# A minibinder at the surface of Gp37

The starting design, a 65-residue minibinder, rested its helix and one strand against the Gp37 protein from Ktedonobacterales.

Target sequence: MTEYPVDSPFLPGDALVGPIIRQIAAIIRQQVAGVSIVYETPPDAPPEHNGVLLALSGFRIISDTNGKLLVSVRVGVRHMIRRASFDENIAEAYAYIMPYLQAFSAWRNQTLNGLARQVTPTHGGVTQLVASGQTFVCLIVNLDVLTEFNIPTS

Starting binder: MLSERLRRLIRIALRMLGYPNPEYIYRRDGQVIVVLPRPPWLPRGPRRIEIDEKSYEVRFVDPYD

Folding the sequences together gives this model.
């Protein structure tokens, strides 16, 4: 049957990557100064200033041996800066680049507390977003998470 | 029709996202497109999954992309 029996929400404990998302959020809360809140799921209202959205961006199967999967999962970190002055907001966003890269390059964080073989922060960008009539400057940091899943074949 | 490999990738992707079923699936420009429902608890989550039929890379497309 082609049914897709996954648990309902994209929250910890119910999804393959839930624990990984929780650990990334914990690292951000503890090690990136200035973050106001970390949203492990998208909010139903405009994000707070210096709020951080986490999202799955994709994955690639590196190897699959009888359902033992080696997978590279990409998690997007979106640091939201509520726009007040475009020059200062862009500079503010750039100032957060190194804190994220330092946090996710640190040896103590490489295995995400045993959930991964390696996490690699990759290129970021700064963009503008409009959400609910509010303009945000958004810093994007991509995290490539090399991990293993055991998903039975068939 | 979808190969067994593509069906498996769809199941893995849906499990990673916590969705039980897609809304519908189609092919376009060498990609398999999996349209996702918009559940109340994930109002700004990905709207679709895109799987490249040559590389088998999986991308989650959301409103901010």
């Amino acid at each position: 049957m082609t049914e897709y029996p996954v648990d309902s929400p994209f929250l910890p404990g119910d999804a393959l990557v839930g624990p990984i998302i929780r650990q990334i959020a914990a690292i951000i809360r503890q090690q990136v100064a200035g973050v106001s809140i970390v949203y492990e799921t998208p909010p139903d209202a405009p994000p707070e200033h210096n709020g951080v959205l986490l999202a799955l961006s994709g994955f690639r199967i590196i190897s699959d041996t009888n359902g033992k999967l080696l997978v590279s999962v990409r998690v997007g970190v979106r640091h939201m800066i509520r726009r007040a002055s475009f020059d200062e907001n862009i500079a503010e966003a750039y100032a957060y680049i190194m804190p994220y890269l330092q946090a996710f390059s640190a040896w103590r964080n490489q295995t995400l507390n045993g959930l991964a073989r390696q996490v690699t922060p990759t290129h970021g960008g700064v963009t503008q977003l409009v959400a609910s009539g509010q303009t945000f400057v958004c810093l994007i940091v991509n995290l490539d998470v090399l991990t293993e899943f055991n998903i039975p074949t068939s | 029709m979808l190969s067994e490999r593509l069906r498996r990738l769809i199941r893995i992707a849906l499990r990673m996202l916590g969705y039980p079923n897609p809304e519908y699936i189609y092919r376009r420009d060498g990609q398999v497109i999996v349209v996702l429902p918009r559940p109340p608890w994930l109002p700004r989550g990905p709207r679709r999954i895109e799987i490249d039929e040559k590389s088998y890379e999986v991308r989650f497309v959301d409103p901010y992309d």

The binder's Leu9, Ile12, Ala13 and Met16 gathered around target Phe59, while its Val58 and Phe60 formed backbone hydrogen bonds with the target strand bearing that residue. Salt bridges joined binder Arg8 to target Asp64, and binder Asp62 and Asp65 to target Arg78. All structures and effects described here were computed, not measured.

## The loop after the helix and the carboxyl end

The first trial changed tyrosine 19 to serine and valine 34 to alanine. Tyr19 had grazed target Tyr4 and Val6; Val34 had no lasting target contact. The variant was predicted to gain affinity and became the running best. Ser19 brushed target Pro9 and Phe10, and the binder shifted, its Arg15 and Met16 gaining backbone hydrogen bonds to the target's Leu16–Val17 segment. This reseating may explain the gain, though neither substitution was tested alone.

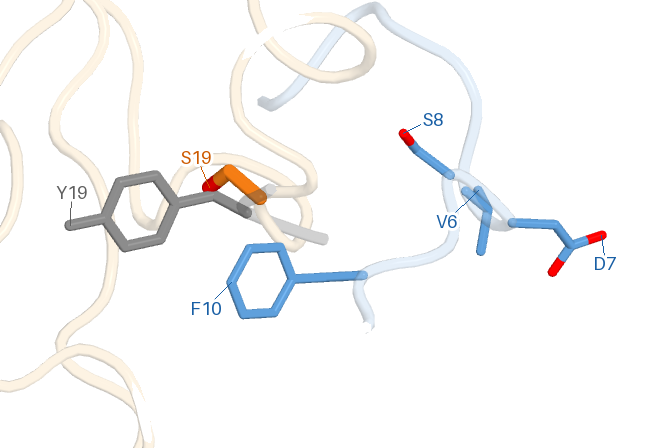
Tyrosine 19 to serine near target Val6, Asp7, Ser8 and Phe10, with the old side chain gray, the new one orange and target residues blue. These views use one predicted model apiece and draw its polar contacts as dashes; some don't hold up in repeat predictions, and the text doesn't count them.

The second trial changed aspartate 62, a salt-bridge partner of target Arg78, to leucine. Per the model, this probably left recognition intact, and the running best stood. Leu62 lay against target Ala55, so nonpolar contact may have compensated for the lost charge pair.

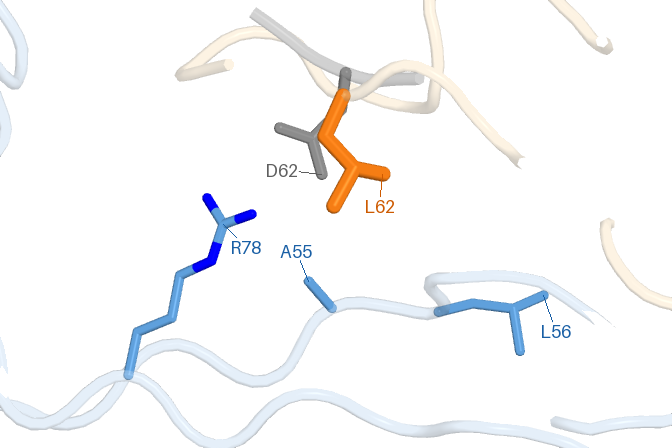
Aspartate 62 to leucine beside target Ala55, Leu56 and Arg78.

The third trial combined serine 19 to leucine with valine 58 to tryptophan. Ser19 lightly touched target Pro9 and Phe10, while Val58 met target Phe59 through both packing and a backbone hydrogen bond. On this prediction, binding would be much weaker, and both were dropped. No reliable pose emerged. Tryptophan may have crowded the paired strands, but the leucine could also have been responsible.

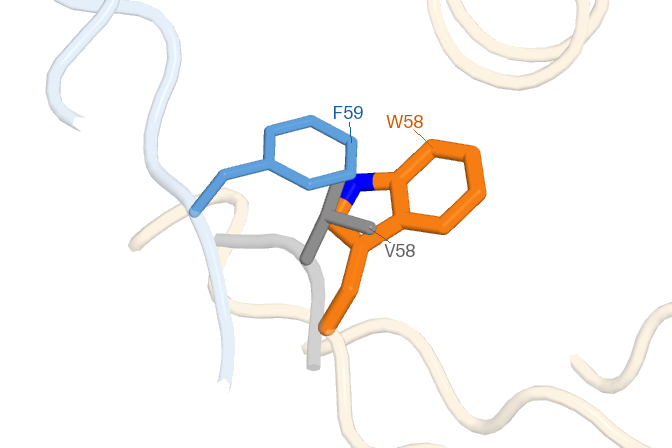
Valine 58 to tryptophan beside target Phe59.

## The target's Pro42 loop and amino terminus

The fourth trial changed alanine 13, which lay against target Phe59, to glycine, and arginine 44, which lay against target Pro42, to asparagine. With both made, the binder was expected to bind better, and it became the running best. Gly13 only skimmed Phe59. Asn44 kept the packing and hydrogen-bonded to the target's Pro42 backbone and Asp44. A short amide plausibly suited this loop, although its share of the gain was not isolated.

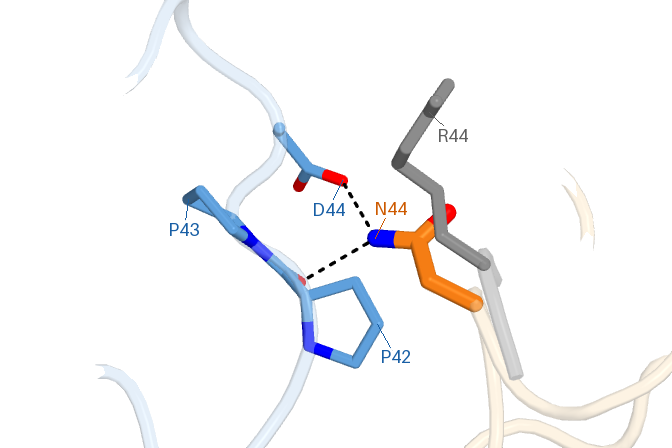
Arginine 44 to asparagine beside target Pro42, Pro43 and Asp44.

The fifth trial changed methionine 1, which rested on target Tyr4, to tryptophan. The variant was predicted to lose much affinity and was discarded. It could not be placed with confidence; a rigid ring perhaps fitted poorly where a flexible chain had lain.

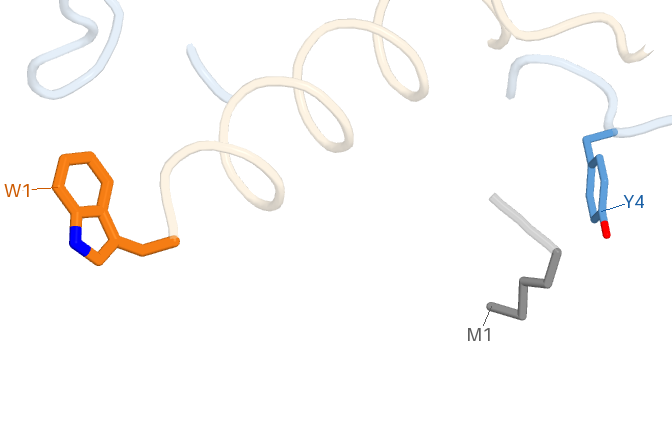
Methionine 1 to tryptophan, overlaid on the earlier pose near target Tyr4.

The sixth trial changed isoleucine 25 to valine. Ile25 had made backbone hydrogen bonds with target Glu3 and Tyr4 and touched Tyr4 and Val6. Per the model, recognition was probably unaffected, and the running best remained. Val25 kept both kinds of contact with Tyr4, suggesting that a smaller branched, strand-favoring residue sufficed.

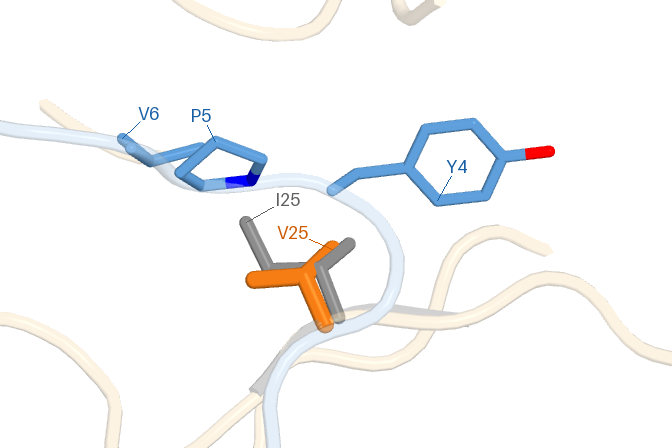
Isoleucine 25 to valine beside target Tyr4, Pro5 and Val6.

The seventh trial paired tyrosine 26 to phenylalanine with arginine 59 to glutamine. Tyr26 lay on target Met1 and bonded through its backbone to Thr2; Arg59 grazed target Ser57 and Gly58. On this prediction, the pair would make binding far weaker, and it was rejected. No dependable pose was found, and the earlier contacts did not reveal whether the lost hydroxyl or the lost charge mattered.

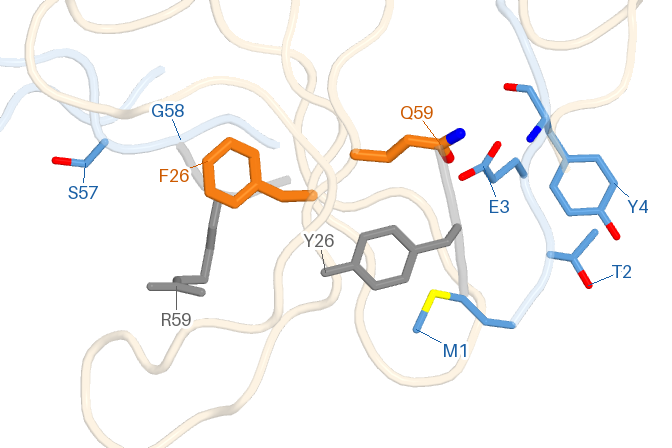
Tyrosine 26 to phenylalanine and arginine 59 to glutamine, overlaid on the earlier pose near target Met1 to Tyr4, Ser57 and Gly58.

## The central patch and its margins

The eighth trial changed leucine 14 to glutamine and arginine 28 to glutamate. Neither original residue consistently touched the target. With these substitutions, the binder was expected to bind much worse, and they were dropped. Gln14 brushed target Phe10, the pose moved, and binder Phe60 lost its backbone hydrogen bond to target Ser57. The effect was probably indirect, perhaps through the binder's own packing or charge.

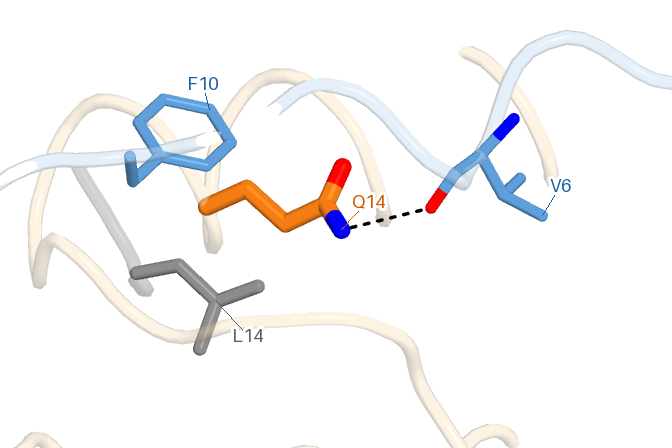
Leucine 14 to glutamine near target Val6 and Phe10.

The ninth trial combined asparagine 44 to phenylalanine with arginine 59 to glutamine. Asn44 hydrogen-bonded to target Pro42 and Asp44, while Arg59 skimmed target Ser57 and Gly58. The variant was predicted to lose much affinity and was set aside, with no trustworthy pose. Phenylalanine could not supply the amide's hydrogen bonds, but Gln59, shared with the seventh trial, was equally suspect.

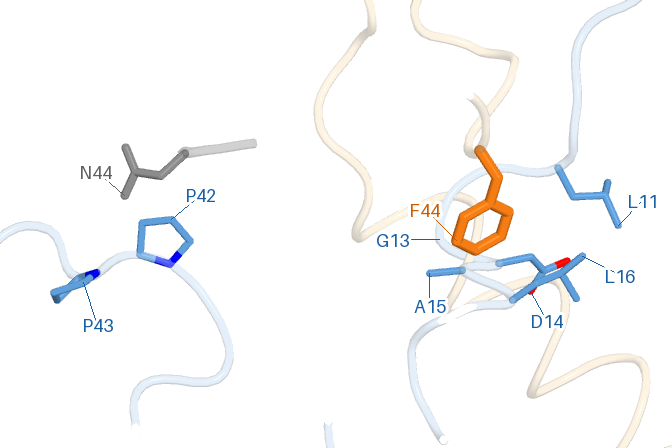
Asparagine 44 to phenylalanine, overlaid on the earlier pose near target Gly13 to Leu16, Pro42 and Pro43.

The tenth trial changed isoleucine 12 to valine and valine 58 to methionine. Ile12 nestled among target Phe59, Ile61, Leu69 and Ile151, and Val58 paired with Phe59. Per the model, recognition was probably severely impaired, so neither was kept. Val12 no longer reached Leu69, Met58 retained the Phe59 contacts, and the binder shifted. An underfilled hydrophobic patch was one likely cause, though methionine could also have unsettled the strand.

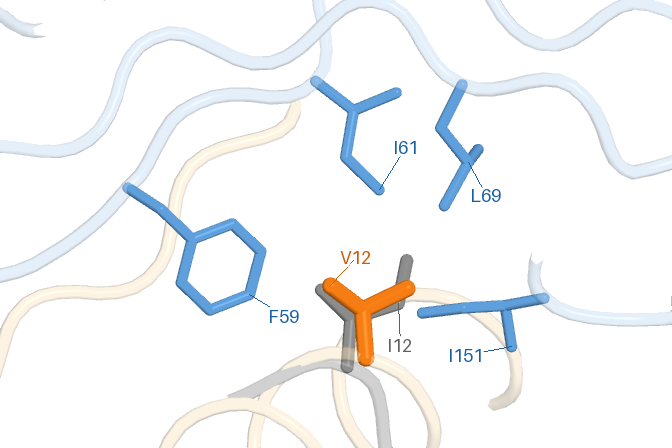
Isoleucine 12 to valine among target Phe59, Ile61, Leu69 and Ile151.

The eleventh trial changed isoleucine 25 to histidine and arginine 59 to histidine. Ile25 ran alongside target Glu3, Tyr4 and Val6; Arg59 lightly touched target Ser57 and Gly58. On this prediction, binding would be far weaker, and the running best stood. The pose was unresolved. A polar ring may have suited position 25 poorly, but the loss of Arg59 again confounded the result.

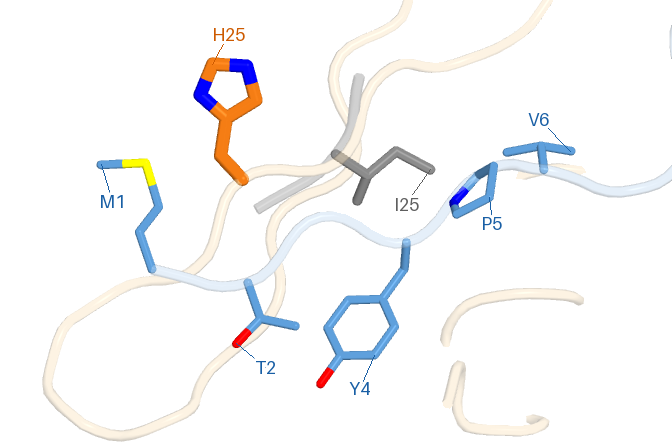
Isoleucine 25 to histidine, overlaid on the earlier pose near target Met1, Thr2 and Tyr4 to Val6.

## The binder's helix and first strand

The twelfth trial changed methionine 1, still resting on target Tyr4, to phenylalanine. With this substitution, the binder was expected to bind much worse, and it was discarded. Phe1 found no lasting contact, and binder Met16 lost its backbone bond to target Leu16. As with tryptophan, an aromatic ring seemed unable to stand in for the flexible chain.

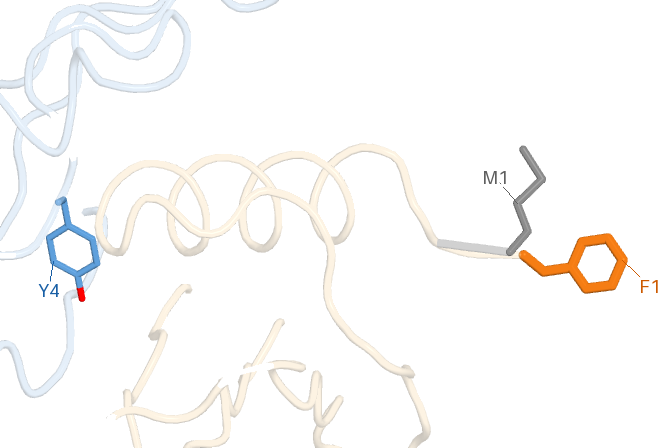
Methionine 1 to phenylalanine near target Tyr4.

The thirteenth trial paired methionine 16 to tryptophan with tyrosine 24 to glutamine. Met16 bonded through its backbone to target Leu16 and Val17 and sat among Val17, Phe59, Val71, Val73 and Phe149; Tyr24 touched target Glu3. The variant was predicted to lose much affinity and was rejected. No credible pose remained. Tryptophan was plausibly too bulky for this pocket, although Gln24 may have contributed.

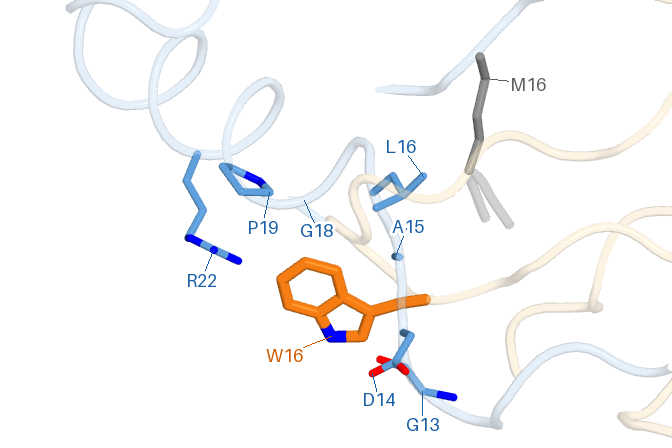
Methionine 16 to tryptophan, overlaid on the earlier pose near target Gly13 to Leu16, Gly18, Pro19 and Arg22.

The fourteenth trial changed glutamate 23, which had no persistent target contact, to lysine. Per the model, this probably enhanced recognition, and the variant became the running best. Lys23 also stayed clear of the target. Binder Leu42 and Pro43 gained contacts with the target's Pro42 loop, and Asn44 exchanged its bond to target Asp44 for one to the backbone of target Pro43. Long-range attraction to the acidic target amino terminus was conceivable, but no direct contact explained the gain.

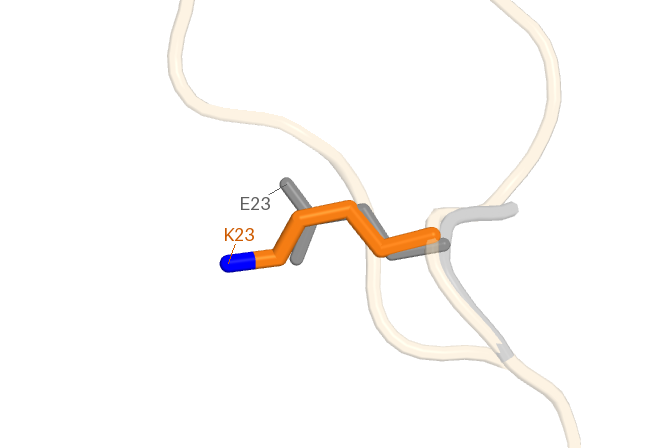
Glutamate 23 to lysine, with no target residue close enough to be drawn.

The fifteenth trial combined isoleucine 25 to valine with arginine 27 to valine. Ile25 now only grazed the target's amino terminus, while Arg27 hydrogen-bonded to target Tyr4. On this prediction, binding would be weaker, and the pair was dropped. Neither valine held a target contact, and binder Met16 lost its backbone bonds to the target. Because Val25 alone had been tolerated in an earlier background, losing Arg27 was the likelier cause.

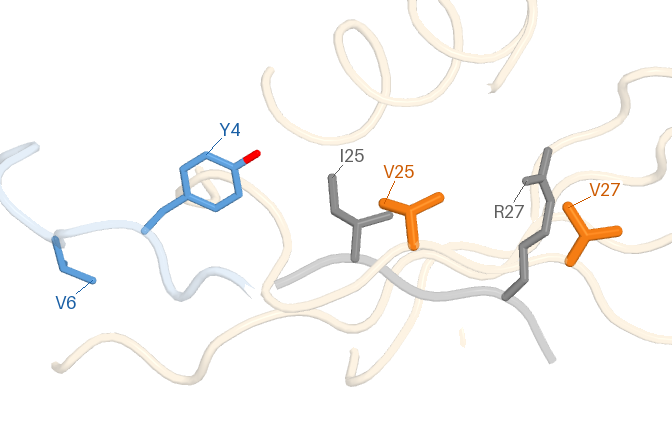
Isoleucine 25 to valine and arginine 27 to valine near target Tyr4 and Val6.

The sixteenth trial changed leucine 2 to tryptophan and asparagine 21 to aspartate. Leu2 rested on target Tyr4; Asn21 touched target Phe10 and hydrogen-bonded to the backbone of Ser8 and Phe10. With both made, the binder was expected to bind far worse, and the running best stood. No pose could be assigned confidently. Aspartate lacks the amide's ability to donate hydrogen bonds, and tryptophan added bulk; either could have been responsible.

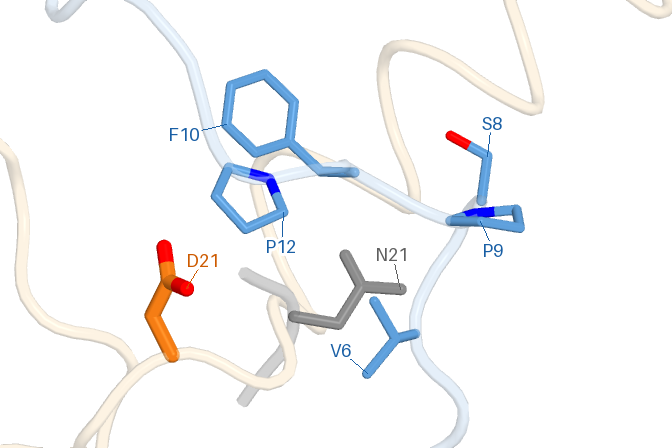
Asparagine 21 to aspartate, overlaid on the earlier pose near target Val6, Ser8, Pro9, Phe10 and Pro12.

## The interface as a whole

The best design came from the fourteenth trial and carried Gly13, Ser19, Lys23, Ala34 and Asn44. It was predicted to bind far better than the start, with a confidently modelled interface.

Final binder: MLSERLRRLIRIGLRMLGSPNPKYIYRRDGQVIAVLPRPPWLPNGPRRIEIDEKSYEVRFVDPYD

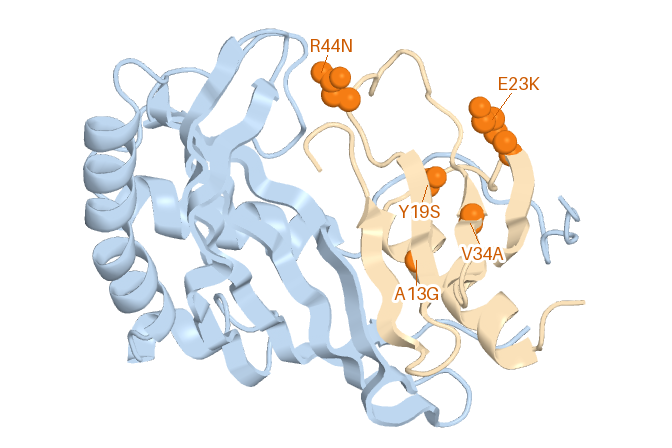
The final complex, with the target pale blue, the binder pale orange and side chains that differ from the start as orange spheres.

The predictions favored aliphatic side chains at binder positions 9, 12 and 16 around target Phe59, with isoleucine reaching target Leu69 and methionine filling the pocket by target Val71 and Phe149. Binder Val58 and Phe60 supplied the strand pairing. Around this core, the favored design had hydrogen-bonding side chains at binder Asn21, Arg27 and Asn44, and salt bridges from binder Arg7, Arg8 and Asp65 to target Asp7, Asp64 and Arg78, respectively. Lysine was preferred to glutamate at binder position 23, while position 62 accepted leucine and position 25 valine.

The predictions most clearly disfavored aromatic residues at binder position 1. Paired substitutions also cautioned, less conclusively, against shortening binder Ile12, enlarging Met16 or Val58, and replacing Arg27 or Arg59.